A nanobody against the YafQ toxin

The nanobody covered a patch of YafQ made up of one face of a helix, the loop after it, and a neighbouring pair of strands with their connecting turn. YafQ is the mRNA-cleaving toxin of the bacterial YafQ-DinJ toxin-antitoxin module. The structures and all effects on binding were computed estimates, not measured results.

Target sequence: MKVMQTPRFQRAAKKLKRSQKADLDNAIRCLIEEPDIGDVKVGDLAGIRVYKFKMTGQLTLLAYRYDDGELTLTLLMLGSHENFYRDLKR

Starting nanobody sequence: QVQLQESGGGLVQAGGSLRLSCAASGRTSSILQMGWYRQAPGKERELVATIFRSGFSTYADSVRGRFTIARDNAKNTVYLQMNSLNPEDTAVYYCNAFVLDKETREPYDYWGQGTQVTVSS

Computed backbone of the complex, before any changes:
Amino acid sequence: MKVMQTPRFQRAAKKLKRSQKADLDNAIRCLIEEPDIGDVKVGDLAGIRVYKFKMTGQLTLLAYRYDDGELTLTLLMLGSHENFYRDLKR
Amino acid sequence: QVQLQESGGGLVQAGGSLRLSCAASGRTSSILQMGWYRQAPGKERELVATIFRSGFSTYADSVRGRFTIARDNAKNTVYLQMNSLNPEDTAVYYCNAFVLDKETREPYDYWGQGTQVTVSS
């Protein structure tokens, strides 16, 4: 499985504290094992999946694309649920 | 819906051990993460340990190396093995399940009623 990250995802991940990064790493490992776990989006967000998990007890959303033909997981965005979908459309 | 039942709390001497259990029932296939939280008198509830559906786990710094979280998916049960207990570990321990509803895709937290752990010096 090839894992790619966008610059937006990288910037969000860089801001995390050590305990948050540990939970994010575990979430990504779970996602690699079950790439279908995320909710499939439609319309303007077609082709994007959103995975929800707890990061240090806080609800966190991870937007990604999974290409099973290329065995590639692309991490797009990480954030809280309040503005997540609006920001994802940008 | 998910229901959680904790057990295994009690009174123990400092340096001792306890094993907490949390049995989940209901729509357990929707559980993405489980965890243990604790709340001491006059303090806020704090995360102690969490375990992902895949079995990966994370611990609070205060319990790292002393506590172990484990999951038995066949029994839908999560355990917290607590070793080298000290009086600072005295609290009500709560089991939590983080669930994604399969139909609505909305996230929910479910909580057990709590189990008391008391560590005497």

Residues were numbered sequentially along each chain, without an antibody numbering scheme. At the start, the binder's CDR2 lay along the target helix, from Asp23 to Glu33, and reached target Glu34 just beyond it. CDR1 and CDR3 met the strand carrying target Lys52, Phe53 and Lys54, and CDR3 also reached target Asp39 and Leu59. Each mutant was made from, and compared with, the best design up to that point, called the parent sequence.

Mutant 1. Binder Ser57 to Asp, in CDR2, left the modelled interaction about as strong as before. The serine had only grazed target Asn26, while the aspartate formed a hydrogen bond to it through the main chain. That bond did not use the new carboxylate and brought no clear benefit, so the parent sequence was kept.

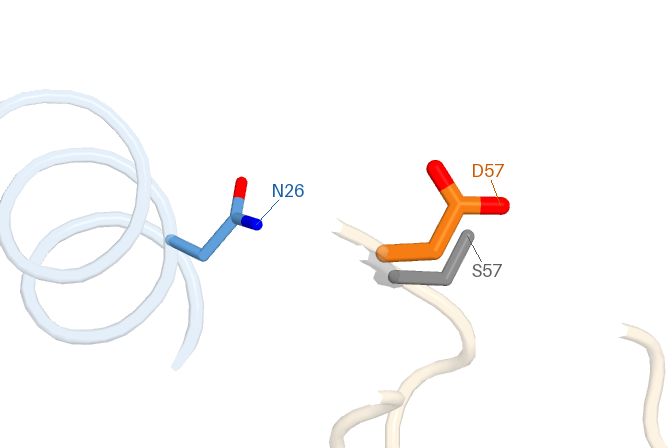
Binder Ser57 to Asp beside target Asn26, with the old side chain in gray, the new one in orange and the target in blue. Dashes in these pictures mark polar contacts in a single prediction; a bond that most other predictions lack is treated as absent in the text.

Mutant 2. Binder Phe52 to Ile, in CDR2, was predicted to weaken binding greatly. The ring had rested against target Asn26, Ala27 and Cys30 on the helix and Phe53 on the strand, and with isoleucine the nanobody could not be placed reliably. A shorter, branched side chain probably could not span both elements, despite being hydrophobic. Phe52 stayed.

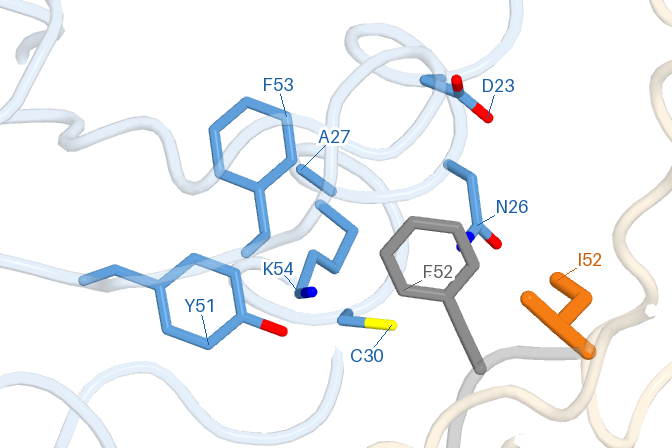
Binder Phe52 to Ile among target Asn26, Ala27, Cys30 and Phe53.

Mutant 3. With binder Glu106 to Leu, in CDR3, the modelled interaction got weaker. The glutamate had made no lasting contact with the target, yet the mutant had no dependable binding position. The contacts did not explain this, though exchanging a charge for a hydrophobic group may have unsettled the loop. The mutation was dropped.

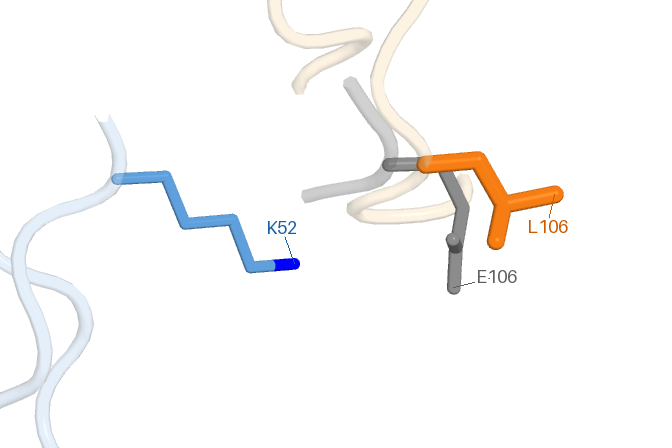
Binder Glu106 to Leu near target Lys52.

Mutant 4. Binder Gln33 to Met in CDR1 and Arg105 to Asn in CDR3 together made the modelled interaction much weaker. Gln33 had lain against target Lys54 and hydrogen-bonded to its backbone. Arg105 had formed a salt bridge with target Asp39 and a main-chain hydrogen bond with target Lys52. Methionine lacks the amide, and asparagine is short and uncharged, so either could have left the placement as uncertain as it was. Neither was kept.

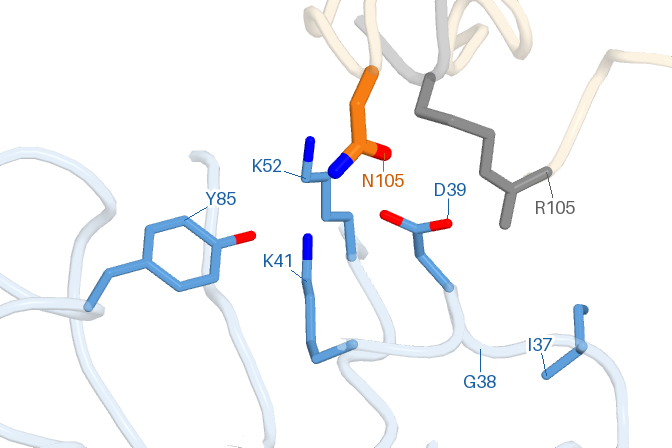
Binder Arg105 to Asn near target Asp39 and Lys52, with the mutant laid onto the parent's pose.

Mutant 5. Binder Arg53 to Tyr and Phe56 to Ile, both in CDR2, were predicted to weaken binding. The arginine had formed a salt bridge with target Glu34, and the ring had covered target Asn26 and Arg29. No trustworthy complex emerged for the mutant. The lost charge, the lost flat surface or both may have been responsible, and the parent sequence stood.

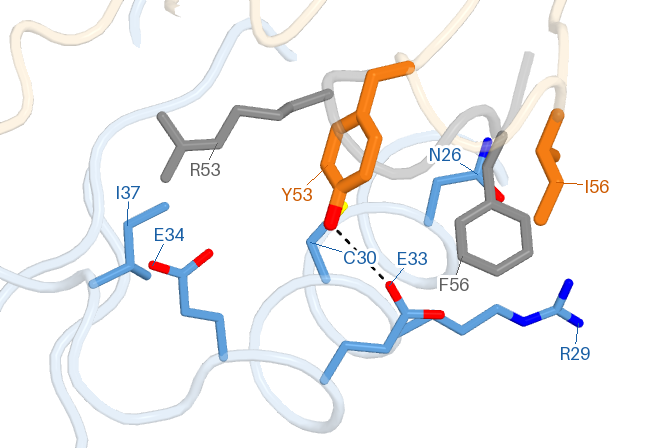
Binder Arg53 to Tyr and Phe56 to Ile near target Asn26, Arg29 and Glu34.

Mutant 6. Binder Pro107 to Thr, in CDR3, made the modelled interaction much stronger. The proline had touched target Leu59, whereas the threonine lay against target Lys52, and binder Phe52 gained a contact with target Asp23. Removing proline's backbone constraint may have let the loop, and with it the whole nanobody, settle more closely. This mutant became the parent sequence.

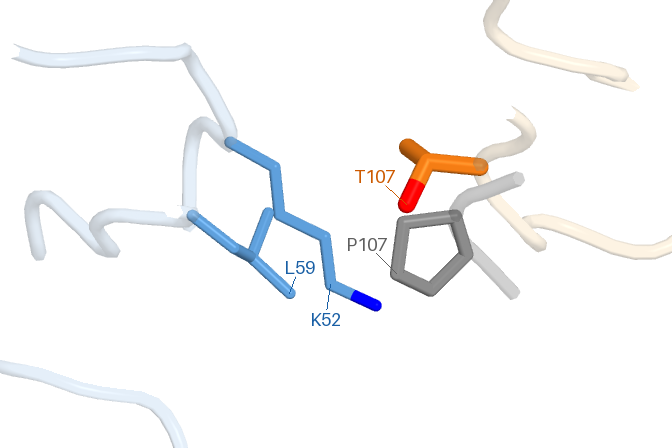
Binder Pro107 to Thr with target Lys52 and Leu59.

Mutant 7. Binder Phe56 to Tyr, in CDR2, made little difference to predicted binding. The ring still lay over target Asn26 and Arg29, its hydroxyl added a hydrogen bond to target Glu33, and the main chain of binder Ser57 bonded to target Asn26. Surface hydrogen bonds compete with water, which may be why these added so little. The mutation was not adopted.

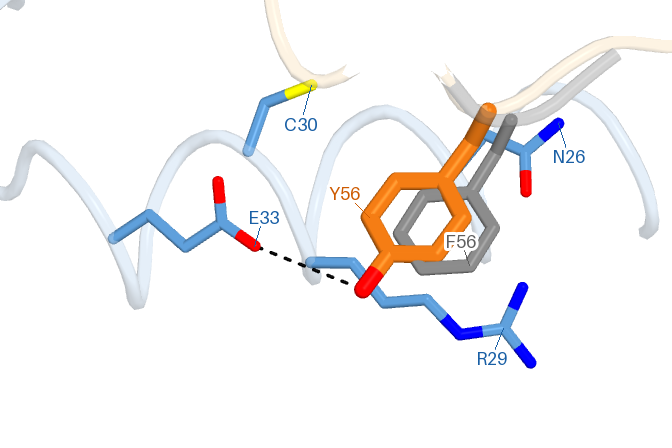
Binder Phe56 to Tyr beside target Asn26, Arg29, Cys30 and Glu33.

Mutant 8. Binder Met34 to Thr, in CDR1, was predicted to strengthen binding. Neither residue made steady contact with the target, but binder Leu100 now met target Ile37, while binder Phe52 lost touch with target Phe53. Position 34 usually points into a nanobody's core, so the smaller side chain probably acted indirectly by adjusting the loops. Thr34 joined Thr107 in the parent sequence.

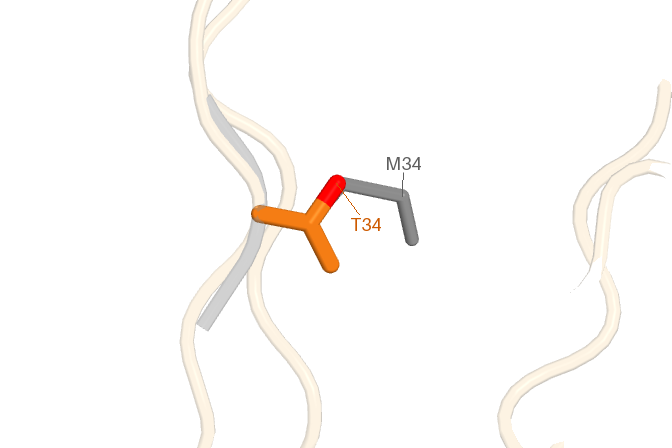
Binder Met34 to Thr, with no target residue close enough to be drawn.

Mutant 9. When binder Leu32 to Phe in CDR1 was combined with Ser57 to Asp in CDR2, the modelled interaction got far weaker. Leu32 had brushed target Ile37 and Lys52, and the phenylalanine brushed only the lysine. Asp57 again bonded to target Asn26 through its main chain, but binder Phe98 lost target Lys52 and binder Leu100 lost target Ile37. Since Asp57 alone had been neutral in an earlier parent, crowding of CDR3 by the new ring was the likelier cause. Both mutations were discarded.

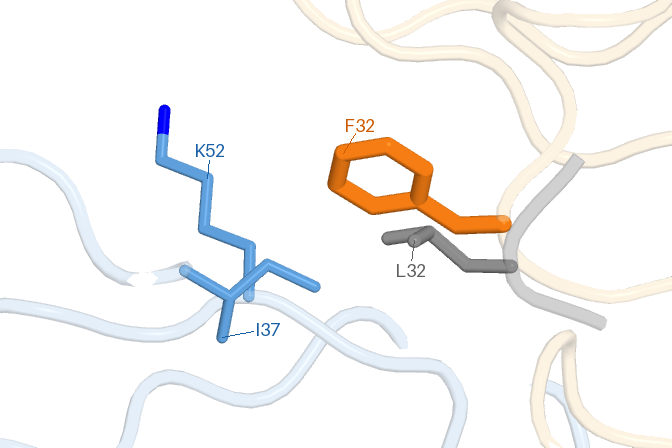
Binder Leu32 to Phe near target Ile37 and Lys52.

Mutant 10. Binder Phe52 to Tyr in CDR2, with Thr107 to Met in CDR3, was predicted to weaken binding sharply. Phe52 had sat against target Asp23, Asn26, Ala27 and Cys30, and Thr107 against target Lys52. The mutant found no convincing position. There may have been no room for a hydroxyl at the first site or a longer chain at the second, but the effects could not be separated. The parent sequence was retained.

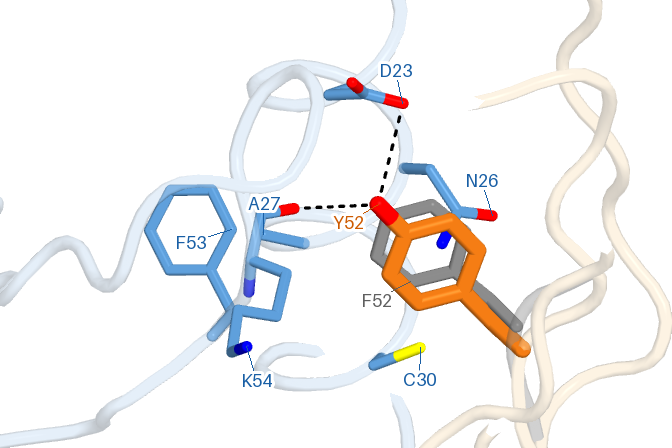
Binder Phe52 to Tyr among target Asp23, Asn26, Ala27 and Cys30.

Mutant 11. The modelled interaction became much weaker with binder Ser57 to Thr in CDR2 and Phe98 to Met in CDR3. Ser57 had hardly reached target Asn26, whereas Phe98 had covered target Lys52, Phe53, Lys54 and Leu59. The mutant's placement was unreliable. Flexible methionine may have been a poor substitute for the ring, although the branched threonine could also have contributed. Neither was carried forward.

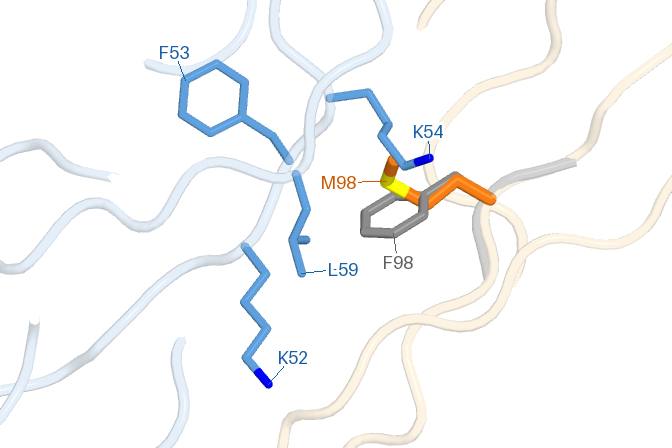
Binder Phe98 to Met near target Lys52, Phe53, Lys54 and Leu59, with the mutant laid onto the parent's pose.

Mutant 12. Binder Gln33 to Glu, in CDR1, was predicted to weaken binding substantially. Glutamate kept both the contact with target Lys54 and the hydrogen bond to its backbone, and only the contact between binder Leu100 and target Ile37 disappeared. The contacts explained little. No salt bridge to the lysine formed, so the cost may have come from partly burying an unpaired charge. Gln33 remained.

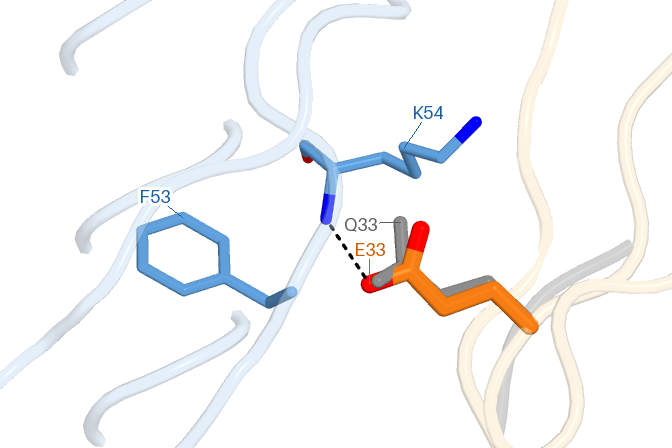
Binder Gln33 to Glu beside target Phe53 and Lys54.

Mutant 13. Binder Phe52 to Leu in CDR2 and Leu100 to Gly in CDR3 left the modelled interaction far weaker. The pair removed the ring from the target helix and the side chain that had met target Ile37, and no well-defined complex resulted. This fitted the earlier result with isoleucine at binder position 52, but glycine might also have loosened CDR3. The pair was rejected.

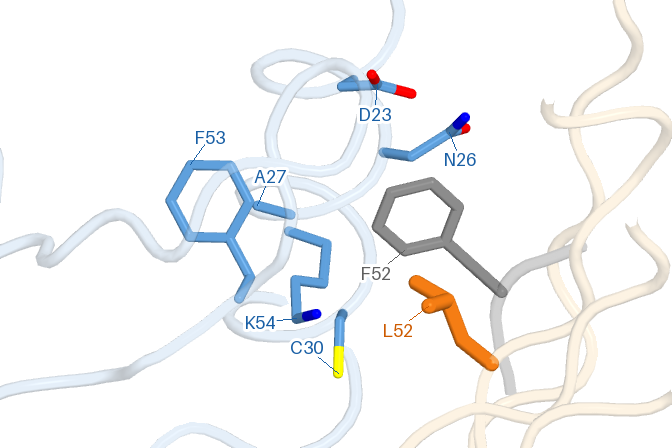
Binder Phe52 to Leu among target Asp23, Asn26, Ala27 and Cys30.

Mutant 14. Binder Ser54 to Asn in CDR2, together with Phe98 to Arg in CDR3, was predicted to weaken binding severely. Ser54 had only skimmed target Cys30 and Glu33, while Phe98 had lain across the strands. The mutant could not be positioned with any certainty. Arginine would have brought a positive charge close to target Lys52 and Lys54, a plausible cause, though a role for the asparagine was not excluded. The parent sequence was unchanged.

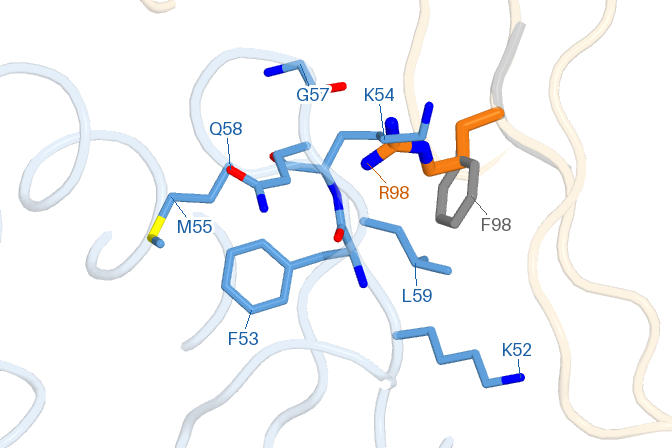
Binder Phe98 to Arg near target Lys52, Phe53, Lys54 and Leu59, with the mutant laid onto the parent's pose.

Mutant 15. With binder Ser57 to Met, in CDR2, the modelled interaction got much weaker. Both side chains made only glancing contact with target Asn26, so the contacts offered no explanation. Aspartate had been tolerated here, which hinted that the position suited a small polar residue better than a long hydrophobic one. Ser57 was kept.

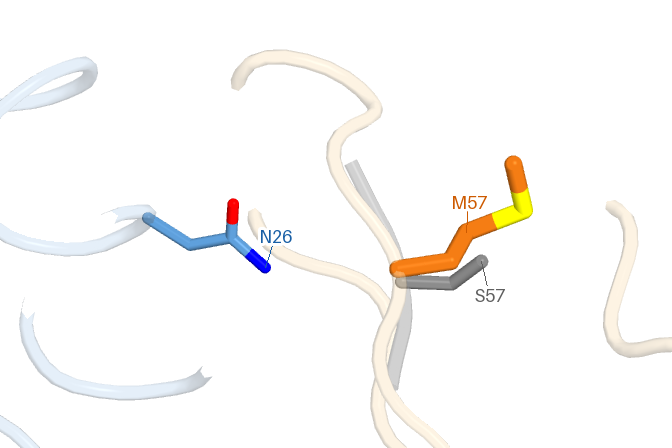
Binder Ser57 to Met beside target Asn26.

Mutant 16. Binder Ser54 to Gly and Thr58 to Ser, both in CDR2, were predicted to strengthen binding. Gly54, like the serine, just reached target Cys30 and Glu33. Ser58 kept the hydrogen bond to target Asp23 but gave up the threonine's packing against target Ala22 and Asp23. Binder Phe52 regained target Phe53, and binder Phe56 extended onto target Cys30 and Glu33, while binder Leu100 lost target Ile37. The smaller residues may have let the rings seat more fully, though neither could be credited alone. Both entered the parent sequence.

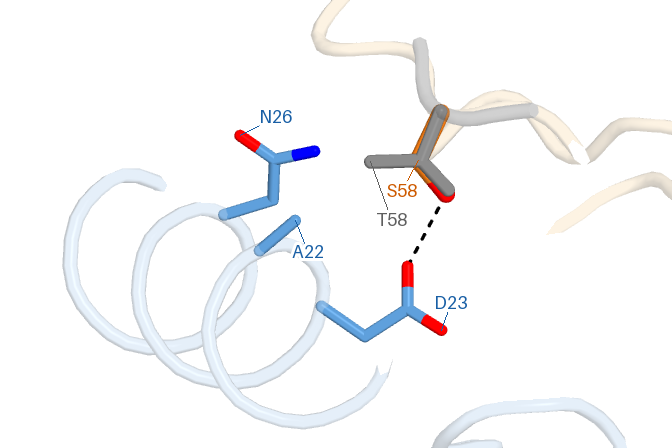
Binder Thr58 to Ser near target Ala22, Asp23 and Asn26.

Mutant 17. Binder Phe98 to Gly, in CDR3, made the modelled interaction far weaker. The contacts with target Lys52, Phe53, Lys54 and Leu59 vanished and the nanobody shifted, pulling binder Gln33 off target Lys54 and binder Leu47 off target Thr56. Framework residues Tyr37, Glu44 and Leu47 instead met target Asp23, Lys17 and Ala22, respectively, without making up the loss. The ring appeared to anchor the binding orientation, and it was retained.

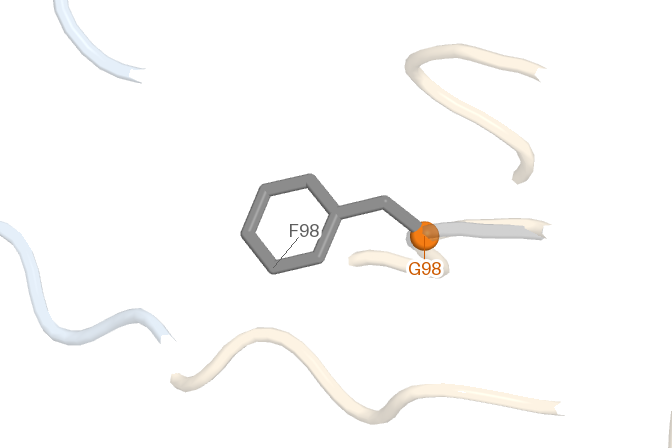
Binder Phe98 to Gly, with the parent laid onto the new pose and no target residue close enough to be drawn.

Mutant 18. Binder Phe56 to Tyr, made in the updated CDR2, left predicted binding essentially unchanged. Both rings covered target Asn26, Arg29, Cys30 and Glu33, and tyrosine again added a hydrogen bond to that glutamate. The ring seemed to matter more than the hydroxyl, and Phe56 stayed.

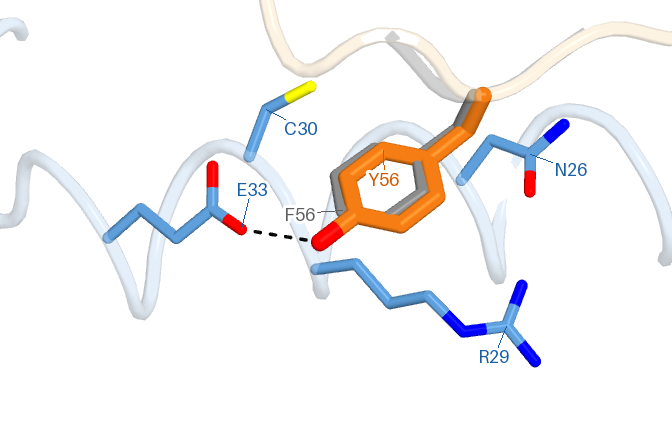
Binder Phe56 to Tyr with target Asn26, Arg29, Cys30 and Glu33.

The best design was mutant 16, which carried Met34 to Thr, Ser54 to Gly, Thr58 to Ser and Pro107 to Thr. Its interface was modelled with confidence, and it was predicted to bind much more strongly than the starting nanobody.

Final sequence: QVQLQESGGGLVQAGGSLRLSCAASGRTSSILQTGWYRQAPGKERELVATIFRGGFSSYADSVRGRFTIARDNAKNTVYLQMNSLNPEDTAVYYCNAFVLDKETRETYDYWGQGTQVTVSS

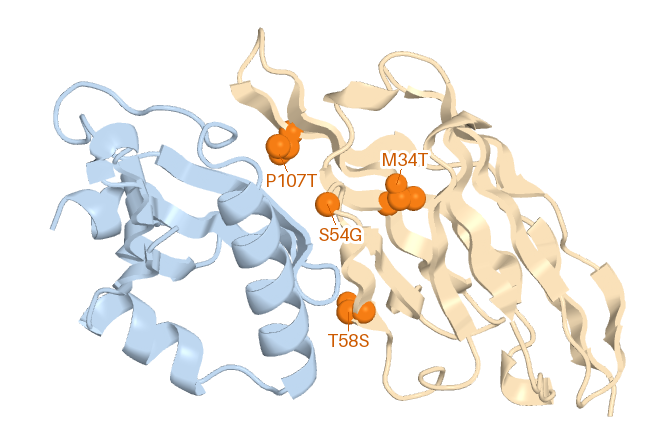
The final complex, with the target in pale blue, the binder in pale orange and the side chains that differ from the start as orange spheres.

Against this surface of YafQ, the predictions favored an interface built on aromatic rings. Binder Phe52 bridged the target helix and target Phe53, and binder Phe98 covered target Lys52 to Lys54 and Leu59. Binder position 56 accepted either Phe or Tyr along the helix. Around these, the predictions favored neutral Gln33 at the backbone of target Lys54. The best design also retained complementary charges, with binder Arg53, Arg105 and Asp109 paired with target Glu34, Asp39 and Lys54, respectively, although none was tested alone.

The predicted gains came from small residues around these anchors: Thr107 in place of proline, Thr34 away from the interface, and Gly54 with Ser58, whose hydroxyl still reached target Asp23. The predictions argued against replacing the ring at binder position 52 or 98, a negative charge at 33, leucine at 106, methionine at 57 and probably extra bulk at 32. Added surface hydrogen bonds alone brought no clear predicted gain.